# Side-chain replacements in a minibinder against a mosquito odorant-binding protein

## The target and its site

The target was a general odorant-binding protein 99b-like from mosquitoes of the subfamily Culicinae, and the binder was a helical miniprotein of 93 residues. All structures and all effects on binding were computed, and none was measured.

Target sequence: MLRTIKFLTLLWFFGTAFDIPVEAGEILNHLINSCSQGLAVTEELAERYRRIDFPDDPTTKCVLRCMALTLGVYDDKNGIHMGNTWLMFRGERTSPADEKEFAEQHYRCIERNLNRVARRDYCGRVYGTYLCYREEFQALVHKMRRLSGLV

Starting binder: MPPDDFEKRQQRALLEAAAVMLRKLLDALLDRDDDDEDNEKFVDEAREMLERLAEAMENGPSDEDFYELFRAAVRLIFKIMWYLDDNDDEDDD

The site was largely helical. Binder helix 1 lay along target I27, H30, L31 and S34 and reached M144, L147 and S148. Binder helix 3 ran from target L69–G72 across M88–R93 to L140 and K143. Each trial applied one or more replacements to the parent, meaning the best design up to that point.

## Trial 1: R71M

Relative to the parent, R71M was predicted to disfavor complex formation strongly. Binder R71, in helix 3, had hydrogen-bonded to the backbone of target L69 and T70 and packed against L71 and G72. The variant could not be placed reliably on the target. Methionine is long and flexible, but its side chain donates no hydrogen bonds, which suggested that packing alone was insufficient here. The parent was retained.

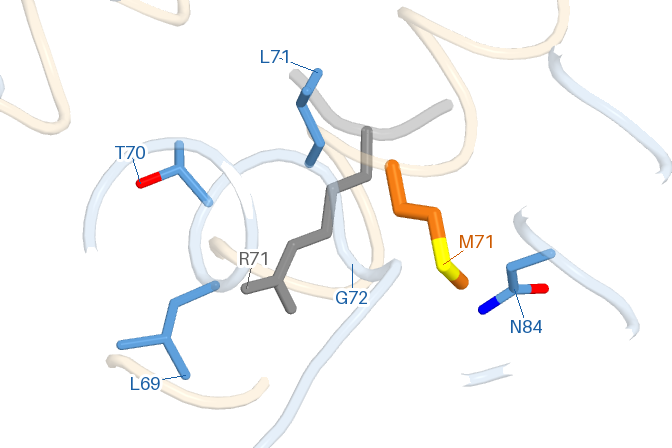
R71M beside target L69, T70, L71 and G72, with the old side chain in gray, the new one in orange and target residues in blue. In every panel, a dashed line is a polar contact in that particular model; the discussion ignores those that don't recur across predictions.

## Trial 2: A13K/K24M/I77K

A13K/K24M/I77K seemed to hurt predicted binding severely. In binder helix 1, A13 had grazed target H30 and K24 had rested on S148, while I77 in helix 3 had lain just within reach of target I27. No dependable pose emerged, and the set was discarded. Lysines at 13 and 77 may have crowded charge into a mostly nonpolar region, although the loss of K24 could also have contributed.

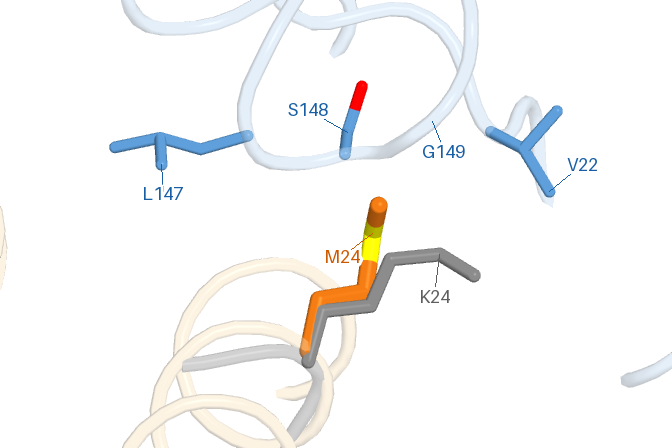
K24M, overlaid on the parent's pose, near target V22, L147 and S148.

## Trial 3: Q10N/R71I/D86E

For Q10N/R71I/D86E, the computed consequence was a large loss in complex formation. Binder Q10 had packed on target S34, and binder D86 had formed a salt bridge with target R93. Their replacements changed length while preserving chemistry, whereas isoleucine, like methionine, removed the hydrogen-bond donor at 71. That change was a plausible cause, but it was not isolated and the variant's placement was uncertain. The parent stood.

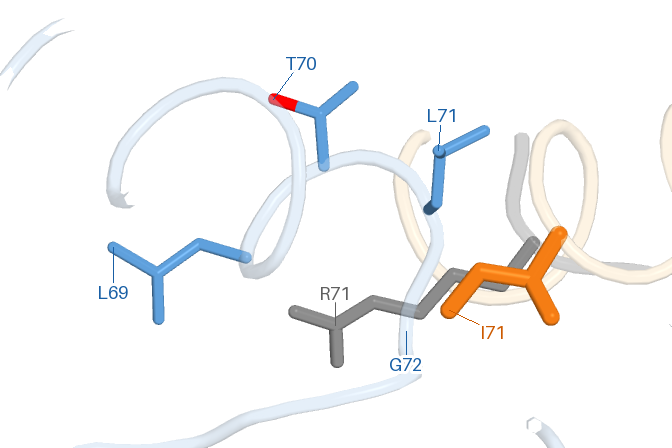
R71I beside target L69, T70, L71 and G72.

## Trial 4: L14Y/M21Q/V74E

Compared with the parent, L14Y/M21Q/V74E was expected to disfavor the complex greatly. Binder L14 had packed against target H30 and L31, binder M21 against I27 and M144, and binder V74 lightly against L71. Added bulk, polarity and charge, respectively, may each have disturbed these mainly hydrophobic contacts. With no credible pose, their effects could not be separated, and none was kept.

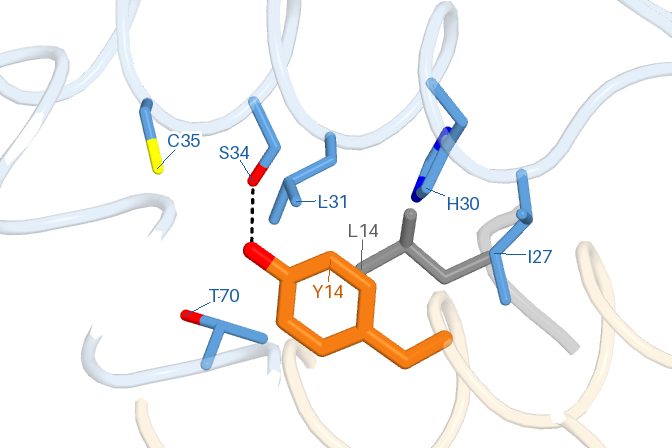
L14Y among target I27, H30, L31 and S34.

## Trial 5: F6M

F6M seemed to help predicted binding. Binder F6, in the N-terminal loop, had packed on target Q37, whereas the methionine made no consistent contact with the target. The contacts therefore did not explain the gain, though a flexible side chain may have been easier to accommodate than a rigid ring. This variant became the parent.

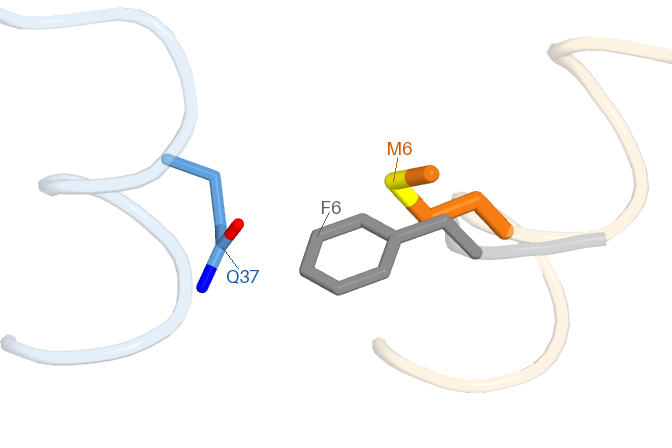
F6M near target Q37.

## Trial 6: K79R/M81A/W82H

The modelled result of K79R/M81A/W82H was a large loss in complex formation. All three positions lay in binder helix 3. K79 had formed a salt bridge with target E92, but the arginine sat near the like charge of target R90. M81 had packed on target K143, M144 and L147, while alanine only brushed the latter two. W82 had hydrogen-bonded to the backbone of target M88 and covered F89, R90, G91 and L140, while histidine retained only G91.

The pose shifted. Binder L84 gained packing on target L147, but binder M21 left I27, and binder K24 and R71 lost hydrogen bonds to the backbone of S148 and L69, respectively. Shrinking neighboring side chains together probably undermined this end of the interface, and the set was rejected.

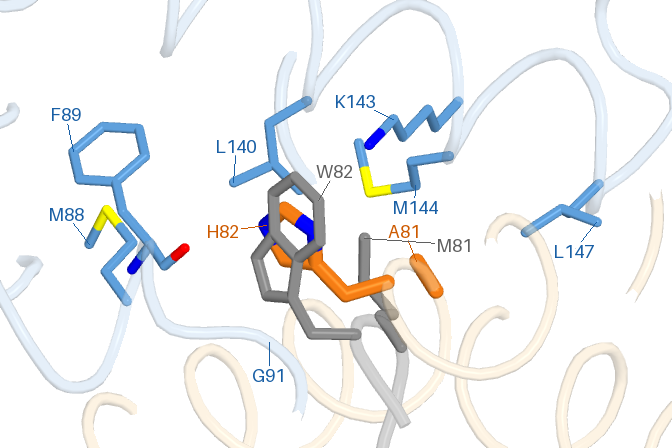
W82H and M81A against target M88, F89, G91, L140, K143, M144 and L147.

## Trial 7: K79M

Relative to the parent, K79M was predicted to disfavor complex formation. The lysine's packing and salt bridge with target E92 gave way to a faint contact with R90. In the shifted pose, binder W82 lost target F89 and R90, while binder D86 lost its salt bridge to R93 and approached the like-charged E92. A positive charge at 79 may thus have helped to position helix 3. The lysine stayed.

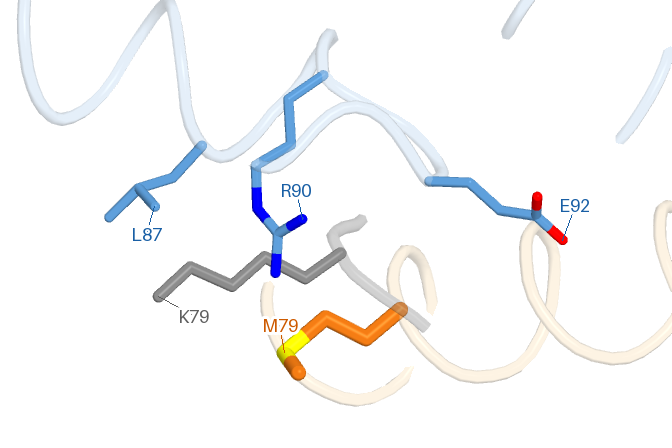
K79M near target L87, R90 and E92.

## Trial 8: M21L

M21L appeared to hurt modelled binding. Binder M21 had packed on target I27, M144 and S148, whereas leucine only skimmed these residues and A24. The binder moved, bringing its M6 onto target S34 but drawing its K79 away from E92. Since both side chains are hydrophobic, the longer, unbranched shape of methionine probably mattered. The replacement was dropped.

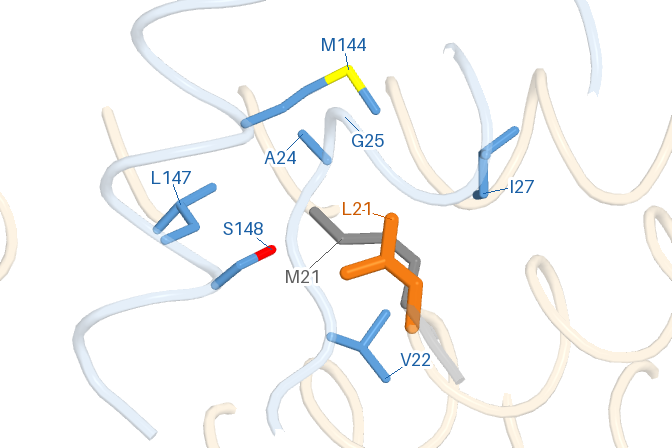
M21L near target A24, I27, M144 and S148.

## Trial 9: Q10R/F70Q/R75E

With Q10R/F70Q/R75E, the predicted outcome was a large loss in complex formation, and no trustworthy pose was found. Binder F70, in helix 3, had packed on target I27 and T70. Binder Q10 had made only marginal contact with S34 and Q37, as had binder R75 with N84 and L87. Exchanging the ring for a polar amide removed the firmest of these contacts, but either charge change might also have been costly. The parent was unchanged.

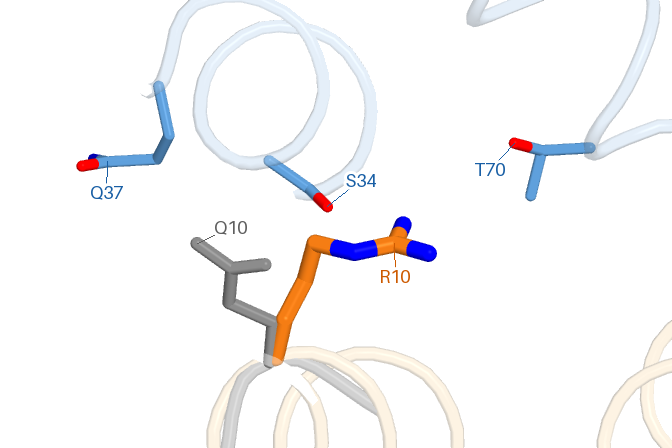
Q10R, overlaid on the parent's pose, near target S34, Q37 and T70.

## Trial 10: P2N/Q10D/R75M

Against the parent, P2N/Q10D/R75M was computed to favor complex formation. Binder P2 had no regular contact, and asparagine just reached target R65. The shorter aspartate at 10 settled on target S34. Methionine at 75 packed on target N84 and L87, which arginine had only grazed, and binder K79 also gained packing on L87. An uncharged side chain plausibly suited this leucine better, although no replacement could be credited alone. All three were carried forward.

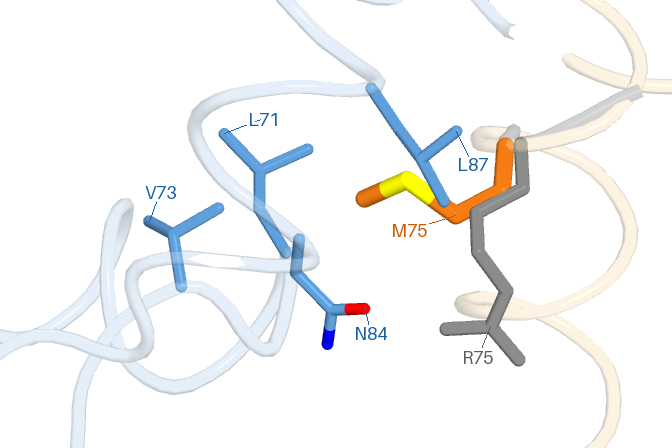
R75M beside target L71, V73, N84 and L87.

## Trial 11: L14K/F70A/R71D

L14K/F70A/R71D seemed to hurt predicted binding badly and left the pose unresolved. Lysine brought charge to the binder position facing target H30 and L31, and alanine removed the ring resting on target T70. Aspartate at 71 could not donate hydrogen bonds to the backbone of target L69 and T70, and might have repelled its carbonyl oxygens. Any of these could have accounted for the result, and the set was abandoned.

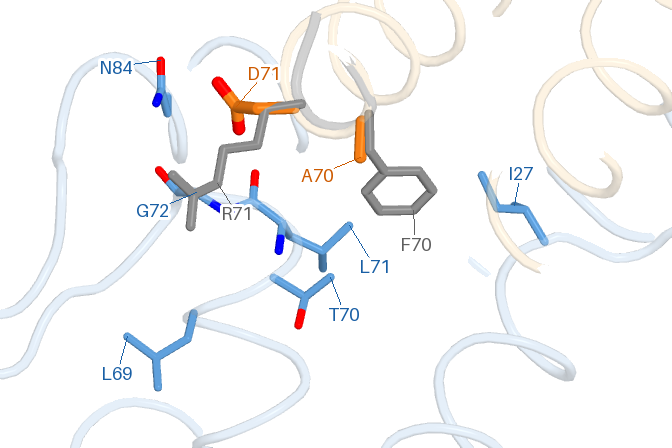
R71D and F70A, overlaid on the parent's pose, near target I27 and L69–G72.

## Trial 12: L25Q/F70K/D86E

The expected consequence of L25Q/F70K/D86E was a large loss in complex formation. Binder L25 had lightly touched target L147, binder F70 had packed on T70, and binder D86 had paired with R93. No convincing pose was obtained, so the parent remained. Glutamate preserved the charge at 86, making the loss of hydrophobic side chains at 25 and 70 the likelier, though unproven, explanation.

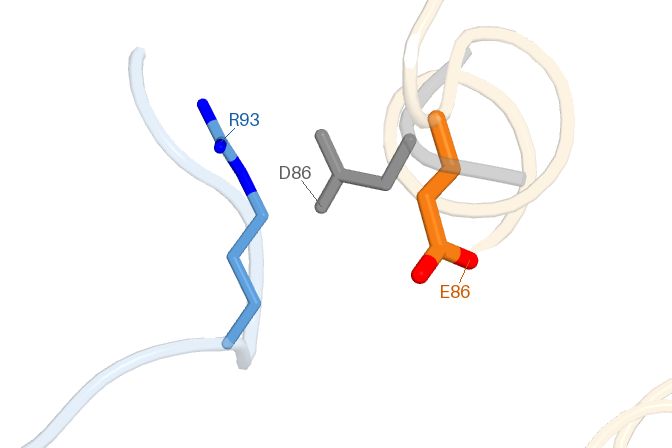
D86E, overlaid on the parent's pose, near target R93.

## Trial 13: M21R/A28E/F78H

Relative to the parent, M21R/A28E/F78H was predicted to disfavor the complex strongly. In this parent, binder M21 had sat loosely against target M144, L147 and S148, and binder A28 against V151, while binder F78 had packed on M88 and L140. Every replacement set a charged or polar group against mostly nonpolar surface, which probably explained why the variant could not be positioned with confidence. None was adopted.

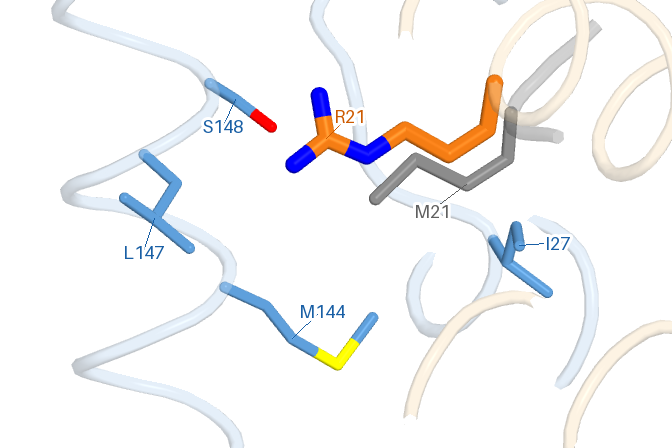
M21R near target I27, M144, L147 and S148.

## Trial 14: E37P/R71Q/K79R

E37P/R71Q/K79R seemed to help computed binding. Position 37, in binder helix 2, made no lasting target contact before or after. Glutamine at 71 preserved the hydrogen bonds to the backbone of target L69 and T70 and the packing on L71 and G72, suggesting that this position needed a donor but not a charge. Arginine at 79 kept the packing on target L87 but lost the salt bridge to E92, so that bridge was apparently dispensable here. The contacts offered no clear reason for the gain. The variant became the parent.

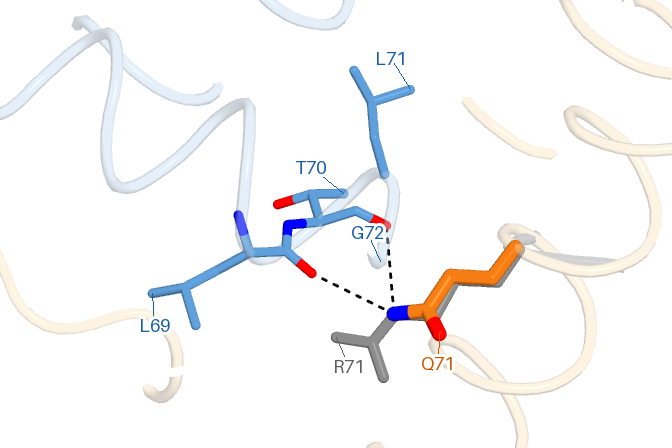
R71Q beside target L69, T70, L71 and G72.

## Trial 15: M1N/R32L/W82H

For M1N/R32L/W82H, the predicted result was no appreciable difference in complex formation, and the parent was kept. Binder M1 had packed on target L39 and C66 and made a backbone hydrogen bond to R65, whereas asparagine merely brushed L39. Binder loop position 32 had no stable contact in either form. Histidine at 82 lost target K143 but kept the hydrogen bond to the M88 backbone and the packing on F89, R90 and G91.

Like tryptophan, histidine offers a flat ring with an NH donor. Its tolerance here, and that of K79R in trial 14, pointed toward M81A or the combination as the problem in trial 6, although the parents differed.

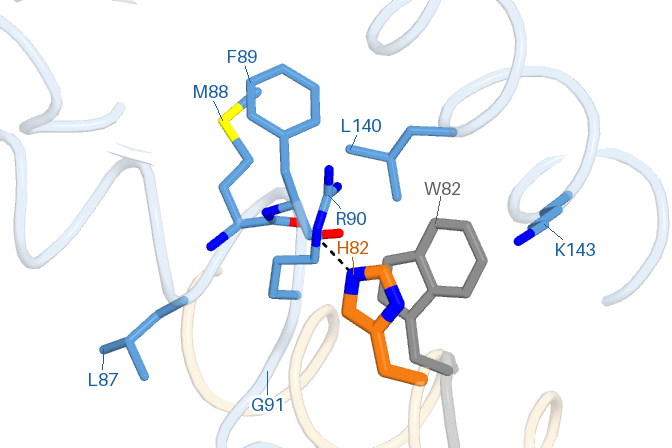
W82H against target M88, F89, R90, G91 and K143.

## The resulting design

The best design came from trial 14 and carried P2N/F6M/Q10D/E37P/R71Q/R75M/K79R. It was predicted to bind far better than the starting design, with a confidently modelled interface.

Final binder: MNPDDMEKRDQRALLEAAAVMLRKLLDALLDRDDDDPDNEKFVDEAREMLERLAEAMENGPSDEDFYELFQAAVMLIFRIMWYLDDNDDEDDD

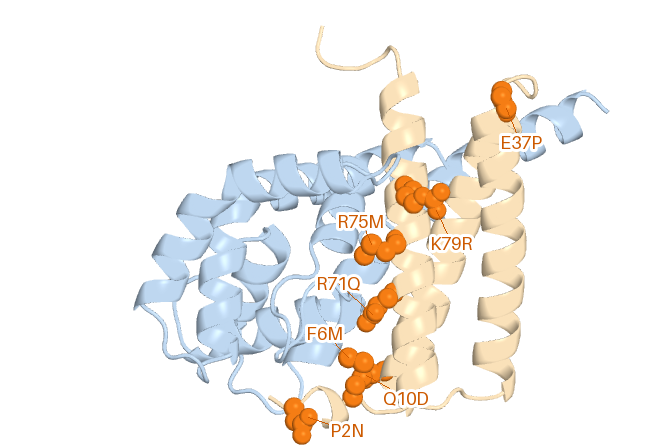
The whole final complex, with the target in pale blue, the binder in pale orange and side chains that differ from the start as orange spheres.

## What the predictions favored

The predictions favored hydrophobic packing combined with hydrogen bonds to the target's backbone. Binder position 71 was best served by a donor, glutamine or arginine, directed at target L69 and T70. Position 82 accepted tryptophan or, in one setting, histidine, bonded to target M88. The clearest single-replacement preferences were for methionine over leucine at 21, facing target I27, methionine over phenylalanine at 6, and lysine over methionine at 79, where arginine also served.

The remaining support came from binder L14 on target H30 and L31, F70 on I27 and T70, M75 on N84 and L87, F78 on M88 and L140, and M81 on K143, M144 and L147. Evidence for these came only from grouped replacements. At the edges, binder D10 rested on target S34, and binder D85 paired with K143.

The predictions argued against removing the donor at 71 or the positive charge at 79, against shrinking 81 and 82 together, and, less directly, against polar or charged side chains at 14, 21, 70 and 78.